# Designing a minibinder against a Paracoccus H-NS-like protein

The target was the DNA-binding protein H-NS-like C-terminal domain-containing protein from Paracoccus.

Target sequence: MTDIDLDALDLPQLKDLGRRIDQQIADLTRRQREEALLAAKAAASERGFDLAELLGQGRTGRGRGRGQGQSQEKSAPRYANPNDPAQTWSGRGRRPAWVTEALEGGASLESLTIA

Starting binder sequence: SSKERREAKKELLIKLILLEAAKMGIPERIRRKIRRERRRKAKREEEVSLEGFLEVFRKVLRAEGIPFSKKGLERMAKKILRLIDKLQ

The two are predicted to dock like this:
């Protein structure tokens, strides 16, 4: 184990080290969550089920056809970037950065509407 | 400034303990309870000690019904003791 000389650190350095430790804890937590999800998917698959299907059976709507970016493929787009018509958004899911930038620049969501 | 540095060191020790708990696989929900109990004790200006940490750790794990290894806790306690010595 590497020793750290905490007496040699000033207050900003101590706070910076604390932030870095918090980030390491967050990284470990994220990996634990990913591993748990993979294990759950594997357990469902062993029983002949798709985990997403099982979760959808217990709830209405949320996982069906919905996901980041899927709205570009199957859902009808509701908004388009006037500066780049290829950038569209269905209004569902995570808001793209171009939408956020337009709103911050003073545009309204209504003004971005296609139909 | 000297008072602020002491408080920063106490917070850092708590975070190091939580990092070791995370490495042991302790779930985030449980680690949050341990952090809360440690901060409450530290706010009353109690010394951050190995015995105090182990008391809180065992209390939270027992309340949650989580089994713990005697050897695993001993290894963690040794790491924490070295960290405490570095801070004093």
């Amino acid at each position: 184990m590497t020793d750290i000389d905490l007496d040699a650190l000033d207050l900003p350095q101590l706070k910076d080290l604390g932030r870095r430790i918090d980030q390491q804890i967050a990284d470990l937590t994220r990996r634990q969550r990913e591993e748990a999800l993979l294990a759950a998917k594997a357990a469902a698959s062993e029983r002949g089920f798709d985990l997403a299907e099982l979760l959808g059976q217990g709830r209405t709507g949320r996982g069906r056809g919905r996901g980041q970016g899927q709205s570009q493929e199957k859902s009808a787009p509701r908004y388009a970037n006037p500066n780049d018509p290829a950038q569209t958004w269905s209004g569902r899911g995570r808001r793209p950065a171009w939408v956020t930038e337009a709103l911050e620049g003073g545009a309204s969501l209504e003004s971005l509407t296609i139909a | 400034s000297s008072k602020e540095r002491r408080e920063a060191k106490k917070e850092l020790l708590i975070k190091l303990i939580l990092l070791e708990a995370a490495k042991m696989g302790i779930p985030e929900r449980i680690r949050r309870k341990i952090r809360r109990e440690r901060r409450r004790k530290a706010k009353r200006e109690e010394e951050v000690s190995l015995e105090g940490f182990l008391e809180v750790f065992r209390k939270v794990l027992r309340a949650e019904g989580i089994p713990f290894s005697k050897k695993g806790l001993e290894r963690m306690a040794k790491k924490i003791l070295r960290l405490i010595d570095k801070l004093q």

All structures and outcomes here were computed, and none was measured.

## The binder's first helix and the target's long helix

The first step combined Glu4Ile, Leu16Val and Ile26Leu. Binder Glu4 had rested on target Leu11 and Leu16 on target Ile21, while Ile26 grazed target Gln32. The variant was predicted to perform worse than the starting design, which was retained. Ile4 still met target Leu11, but Val16 scarcely reached target Ile21 and Leu26 made no lasting contact. Thinner hydrophobic packing was a plausible cause.

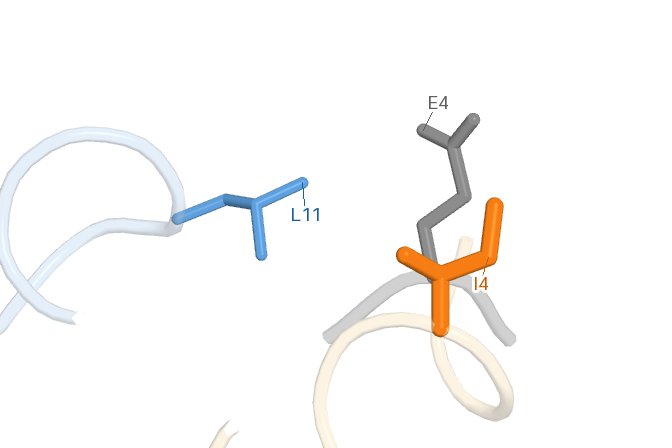
Glu4Ile beside target Leu11, with the old side chain in gray, the new one in orange and target residues in blue. Each close-up shows one of several predicted models, with close polar atoms joined by dashes; the description keeps to bonds found in a majority of the models.

Next came Ala22Val, Lys33Arg, Glu51Ile and Ile84Leu. Of the old residues, only Ala22 had a steady contact, with target Leu28. With these changes in place, predicted binding was stronger, and all were carried forward. Val22 added a backbone hydrogen bond to target Gln32, binder Lys23 settled against target Leu28, and Leu84 packed against target Ile4 and Leu6. The extra nonpolar contact may have outweighed the loss of binder Arg31's hydrogen bonds to target Thr29 and Gln32.

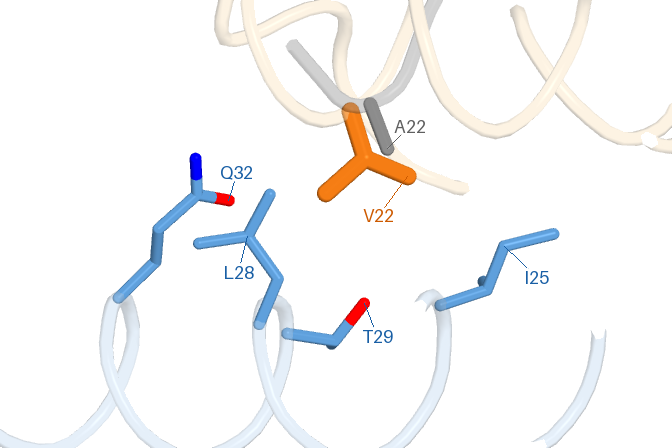
Ala22Val among target Ile25, Leu28, Thr29 and Gln32.

## The target's N-terminus and the binder's periphery

Ile51Ser, Gly52Glu and Leu81Lys followed. Binder Leu81 had lain against target Ile4, and the other two had no stable partner. The computed verdict was favorable, and the variant became the best design so far. Ser51 touched target Met1 and hydrogen-bonded to target Asp3, Lys81 spanned target Thr2 and Ile4, and binder Glu74 gained hydrogen bonds to target Thr2. Glu52 made no contact. These polar links probably helped secure the target's N-terminal tail.

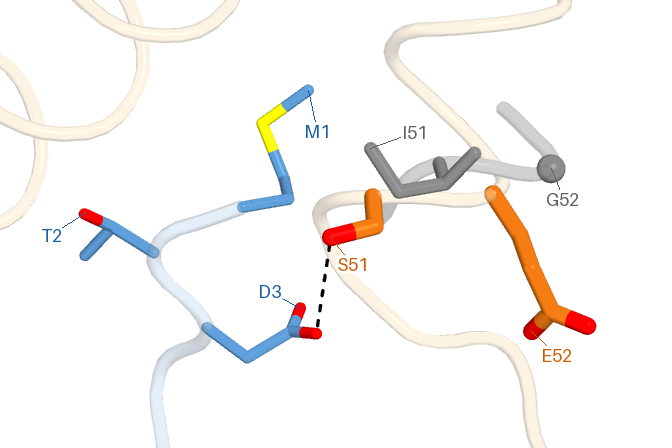
Ile51Ser and Gly52Glu near target Met1, Thr2 and Asp3.

Arg38Leu and Phe68Met replaced residues that had no persistent contact with the target. The pair gave a gain in predicted affinity and was kept. Neither new side chain engaged the target, and binder Leu18 loosened from target Ile25, so the contacts did not explain the gain.

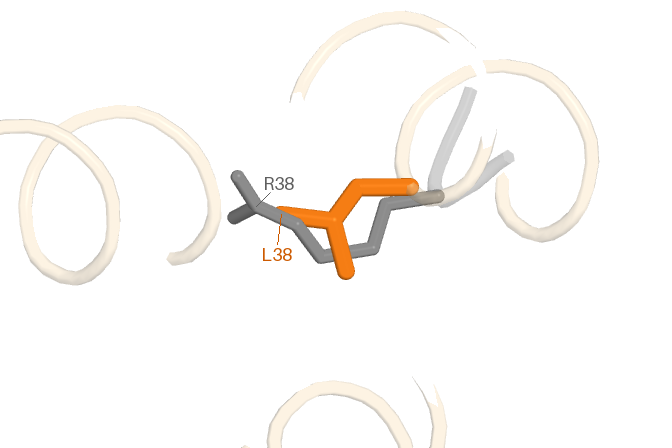
Arg38Leu, with no target residue close enough to be drawn.

## Along the target's hydrophobic face

The next step made Glu4Leu, Leu12Val, Leu19Thr and Ile80Leu. Binder Glu4 had touched target Leu11; Leu12, target Leu6 and Leu17; Leu19, target Ile21, Gln24 and Ile25; and Ile80, target Ile4. Predicted engagement remained steady, and the changes were not adopted. Leu4 kept its partner and Val12 added target Leu14, but Thr19 held only target Ile25 and Leu80 eased away. Hydrogen bonds to target Asp3 also disappeared. Gains and losses may have cancelled.

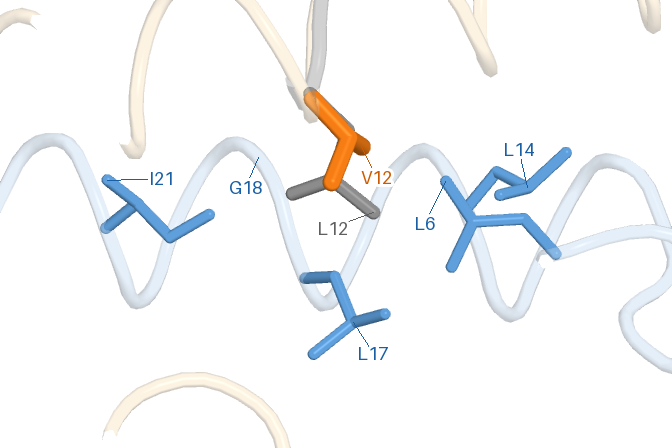
Leu12Val among target Leu6, Leu14, Leu17 and Ile21.

Val22Ala, Ser51Glu and Lys79Arg were then tried. Val22 had contacted target Leu28 and Gln32, Ser51 had met target Met1 and Asp3, and Lys79 had no partner. The variant was modelled as performing worse than the best design so far and was dropped. Ala22 lost the bond to target Gln32, Glu51 brought its negative charge close to target Asp3, and binder Glu74 lost its bonds to target Thr2. Repulsion at the tail likely contributed, and the return of binder Arg31's hydrogen bonds did not compensate.

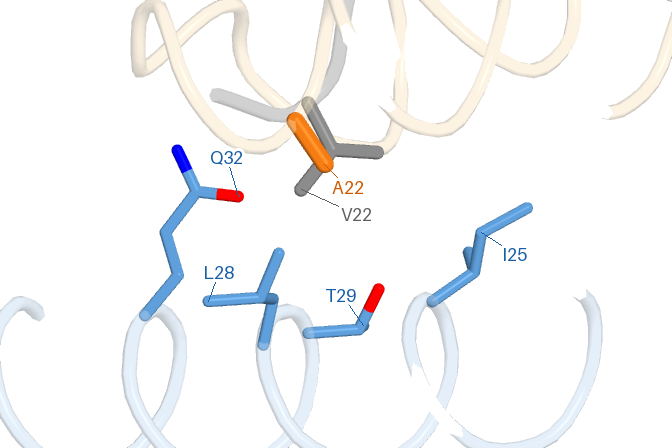
Val22Ala beside target Ile25, Leu28, Thr29 and Gln32.

Another step joined Ala8Val, Lys15Met, Leu19Trp and Leu87Asp. Ala8 had sat against target Leu14, and Lys15 had lain over target Gly18 and Ile21 while forming a salt bridge with target Asp22. Leu19 had covered target Ile21, Gln24 and Ile25, and Leu87 had met target Leu17 and Arg20. Predicted binding was far weaker, and the variant was discarded. No reliable binding arrangement emerged. Crowding, removal of the salt bridge and a charge beside target Leu17 were all possible causes.

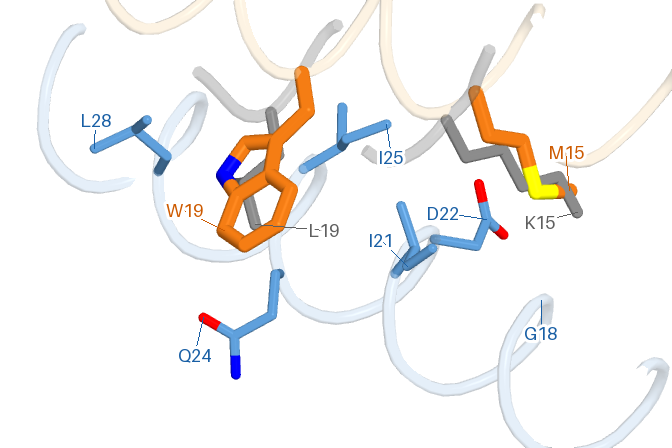
Lys15Met and Leu19Trp with target Gly18, Ile21, Asp22, Gln24, Ile25 and Leu28.

Leu12Tyr and Lys23Ser altered residues that had packed against target Leu6 and Leu17, and target Leu28, respectively. The computed verdict was strongly unfavorable, and both were rejected. Tyr12 reached target Ile21 as well, but Ser23 only brushed target Leu28 and Gln32, and contacts with target Met1 and Asp3 were lost. The bulky ring may have shifted the target, while serine lacked lysine's long nonpolar stem.

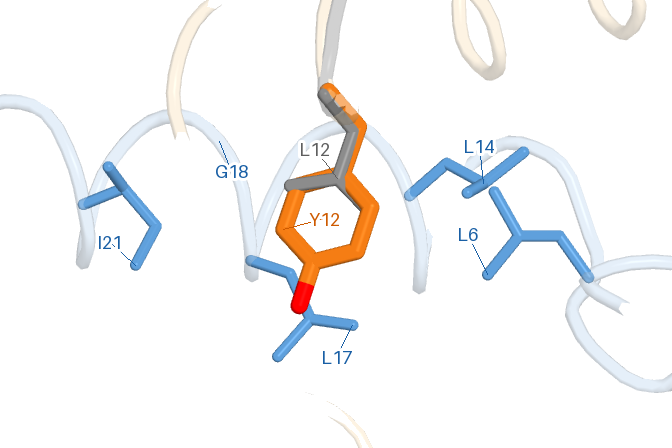
Leu12Tyr among target Leu6, Leu14, Leu17 and Ile21.

Lys23Arg came with Leu54Ala and Ile80Leu. Lys23 had leaned on target Leu28 and Ile80 on target Ile4, while Leu54 skimmed target Met1. Predicted affinity was essentially unchanged, so the best design so far stood. Arg23 preserved the contact with target Leu28, probably because arginine also has a long stem. Ala54 remained marginal, and Leu80's looser fit had no evident cost.

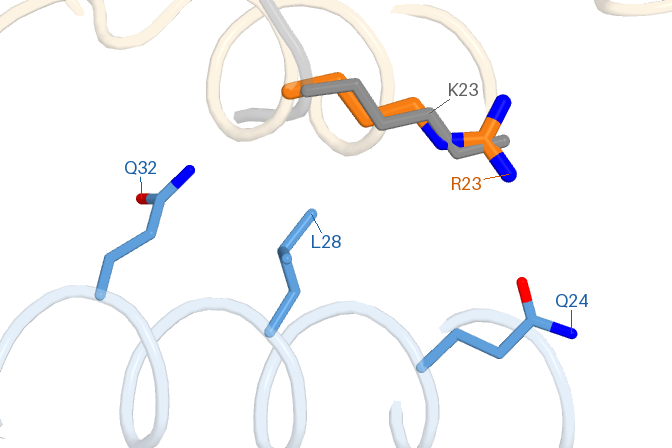
Lys23Arg near target Gln24, Leu28 and Gln32.

## Around target Leu6 and Leu17

Lys9Leu and Leu87Ile were tested together. Lys9 had packed against target Leu6 and Leu14 and formed a salt bridge with target Asp7; Leu87 had touched target Leu17 and Arg20. Engagement was predicted to fade, and the pair was set aside. Leu9 kept the packing but could not pair with the aspartate, and Ile87 lost target Arg20. Either loss could have mattered, as could weakened contacts at the target's tail.

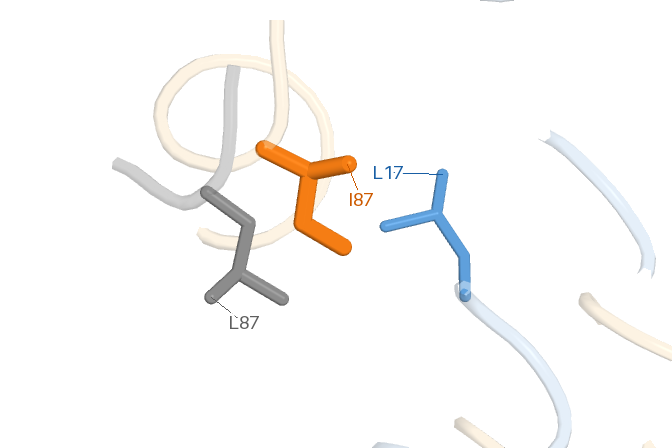
Leu87Ile beside target Leu17, with the old binder laid onto the new pose.

The following step made Leu12Met, Leu19Ile, Arg31Phe and Leu83Lys. Leu12 and Leu19 had covered the target's hydrophobic face from Leu6 to Ile25, whereas Arg31 and Leu83 only grazed target Thr29 and Ile21, respectively. The variant was predicted to underperform the best design so far and was not kept. Met12 spread to target Leu14 and Ile21, and Lys83 hydrogen-bonded to target Gln24, but Phe31 found no partner. Ile19 lost target Ile21 and binder Leu87 lost target Leu17, suggesting that the new contacts came at the expense of established packing.

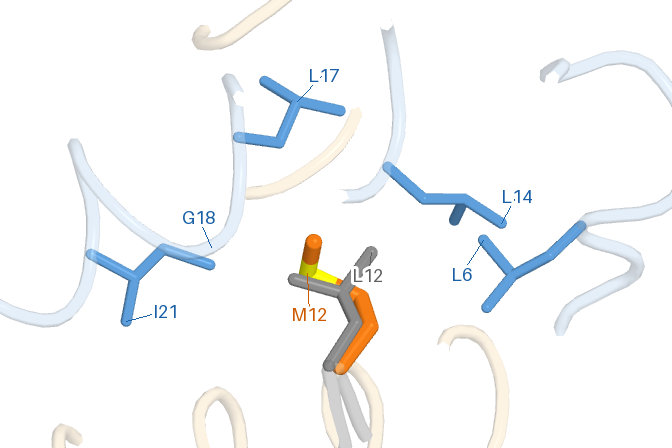
Leu12Met among target Leu6, Leu14, Leu17 and Ile21.

Leu84Ile and Leu87Ile changed residues that had contacted target Ile4, and target Leu17 and Arg20, respectively. With both in place, computed binding was weaker, and neither was retained. Ile84 moved to target Leu6, Ile87 again lost target Arg20, and hydrogen bonds to target Asp3 vanished. Since the two amino acids are isomers, shape probably mattered: isoleucine branches nearer the backbone and fits a helical surface differently.

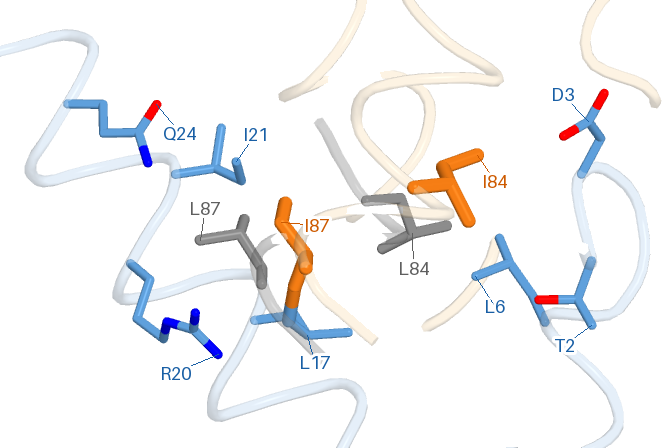
Leu87Ile and Leu84Ile with target Thr2, Asp3, Leu6, Leu17, Arg20 and Ile21.

Glu4Ala, Leu12Arg and Ser51His came next. Glu4 had met target Leu11, Leu12 had bridged target Leu6 and Leu17, and Ser51 had touched target Met1 and bonded to target Asp3. The predicted verdict was strongly unfavorable, and the variant was abandoned. Ala4 hardly reached its partner, and His51 lost the hydrogen bond. Arg12 bonded to the backbone of target Leu14 but left target Leu6. Placing a large, charged side chain among leucines was likely costly, though this change was not tested alone.

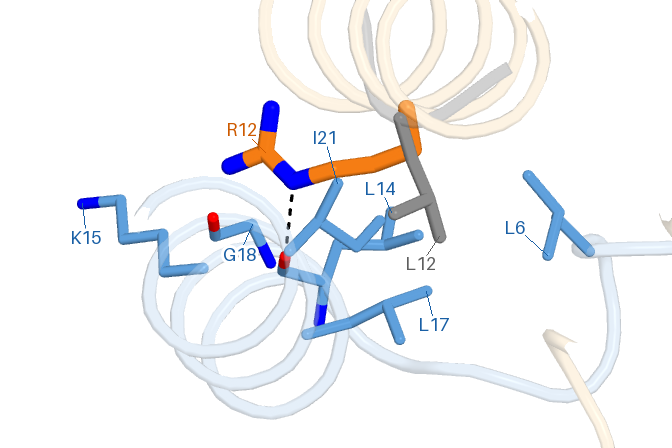
Leu12Arg among target Leu6, Leu14, Lys15, Leu17 and Gly18.

Lys9Tyr, Leu16Met and Glu74Arg were then combined. Lys9 had engaged target Leu6, Asp7 and Leu14, Leu16 had rested on target Ile21, and Glu74 had held target Met1 and Thr2. The result was a loss of predicted affinity, so the changes were dropped. Met16 kept its contact, but Tyr9 touched only target Leu6 and Arg74 disengaged. Losing both the salt bridge and the hydrogen bonds to the tail was the likely reason.

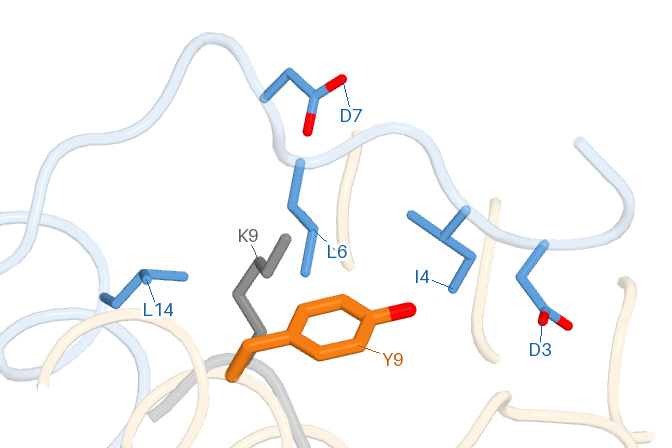
Lys9Tyr near target Ile4, Leu6, Asp7 and Leu14.

## The ends and flanks of the binder's first helix

A further step made Ala8Glu, Val22Ile and Leu84Asp. Ala8 had faced target Leu14, Val22 target Leu28 and Gln32, and Leu84 target Ile4. Modelled engagement declined, and the variant was rejected. Glu8 extended to target Leu11 and Lys15, and Ile22 added target Ile25, but Asp84 lost contact, and packing by binder Lys9 and Lys15 diminished. Acidic groups probably suited these nonpolar patches poorly, which could have masked any benefit from Ile22.

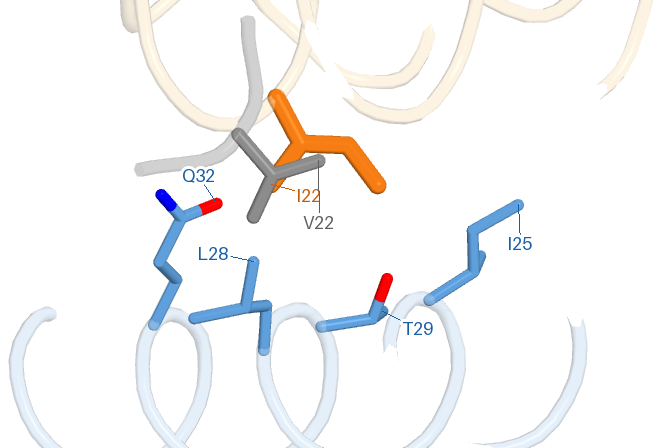
Val22Ile among target Ile25, Leu28, Thr29 and Gln32.

Arg5Tyr was paired with Leu18Tyr. Arg5 had hydrogen-bonded to the backbone of target Leu6, Asp7 and Leu9, and Leu18 had lightly touched target Ile25. The variant was predicted to perform on par with the best design so far, which stayed in place. Tyr5 lost the bond to target Asp7 but kept the others and packed against target Asp10, Leu11 and Leu14. Tyr18 settled on target Ile25. These positions apparently had room for rings, without net benefit.

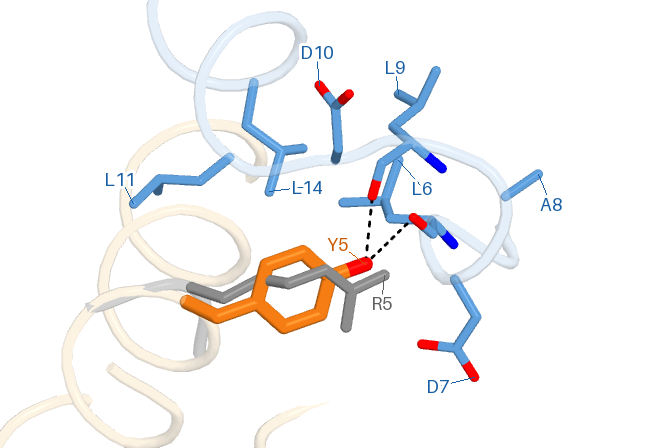
Arg5Tyr beside target Leu6, Asp7, Leu9, Asp10, Leu11 and Leu14.

Lys9Glu, Leu19Ile, Lys23Glu and Leu50Ala were introduced together. Lys9 had paired with target Asp7, Leu19 had covered target Ile21, Gln24 and Ile25, Lys23 had met target Leu28, and Leu50 had held target Asp3 and Ile4. Predicted binding was weaker, and the changes were not kept. Ile19, Glu23 and Ala50 preserved their contacts, but Glu9 set a negative charge beside target Asp7. Replacing attraction with repulsion was the simplest explanation, consistent with the predicted losses in every variant lacking Lys9.

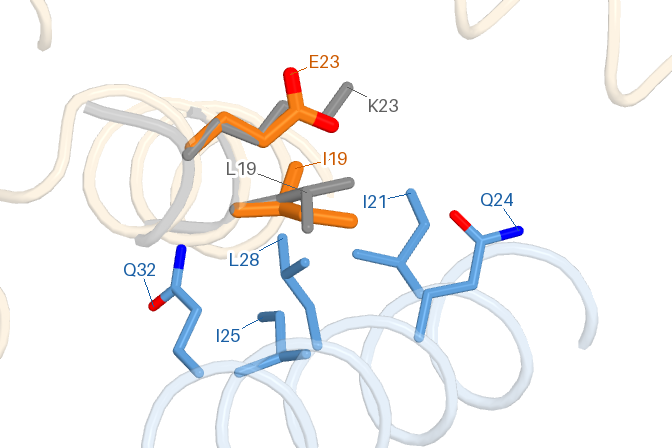
Leu19Ile and Lys23Glu along target Ile21, Gln24, Ile25, Leu28 and Gln32.

## What the target wants from a binder

The best design overall emerged from the fourth step. It carried Ala22Val, Lys33Arg, Arg38Leu, Glu51Ser, Gly52Glu, Phe68Met, Leu81Lys and Ile84Leu, and was predicted to bind far better than the start, with a confidently modelled interface.

Final binder sequence: SSKERREAKKELLIKLILLEAVKMGIPERIRRRIRRELRRKAKREEEVSLSEFLEVFRKVLRAEGIPMSKKGLERMAKKIKRLLDKLQ

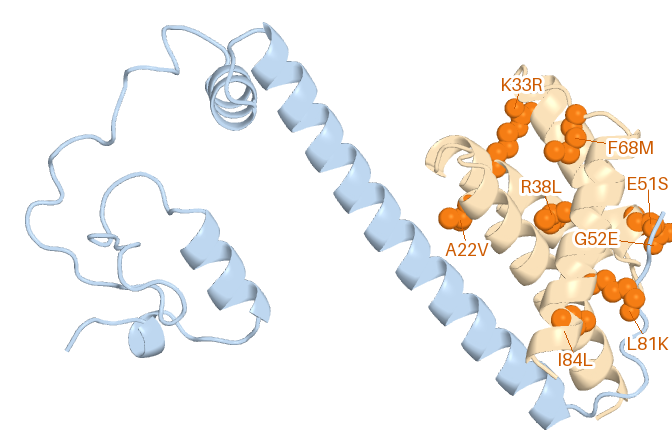
The whole final complex, with the target in pale blue, the binder in pale orange and side chains that differ from the start as orange spheres.

Because changes always came in groups, single-position preferences remained inferences. The predictions favored medium-sized aliphatic side chains along the target's hydrophobic face: binder Leu12, Leu16, Leu19, Val22 and Leu87 against target Leu6, Leu17, Ile21, Ile25 and Leu28. They also favored a small residue at binder position 8 and a long lysine or arginine at 23. Binder Lys9 and Lys15 supplied positive charges for target Asp7 and Asp22, with firmer support for Lys9, while arginine or tyrosine at position 5 bonded to the target's backbone.

At the target's N-terminal tail, the predictions favored a small hydrogen-bonding Ser51 by target Asp3, a hydrogen-bond acceptor in Glu74 by target Thr2, and packing from binder Lys81 and Leu84 on target Ile4. They argued against acidic residues at binder positions 9, 51, 84 and 87, large or charged side chains at 12, and isoleucine in place of leucine at 19 and 87.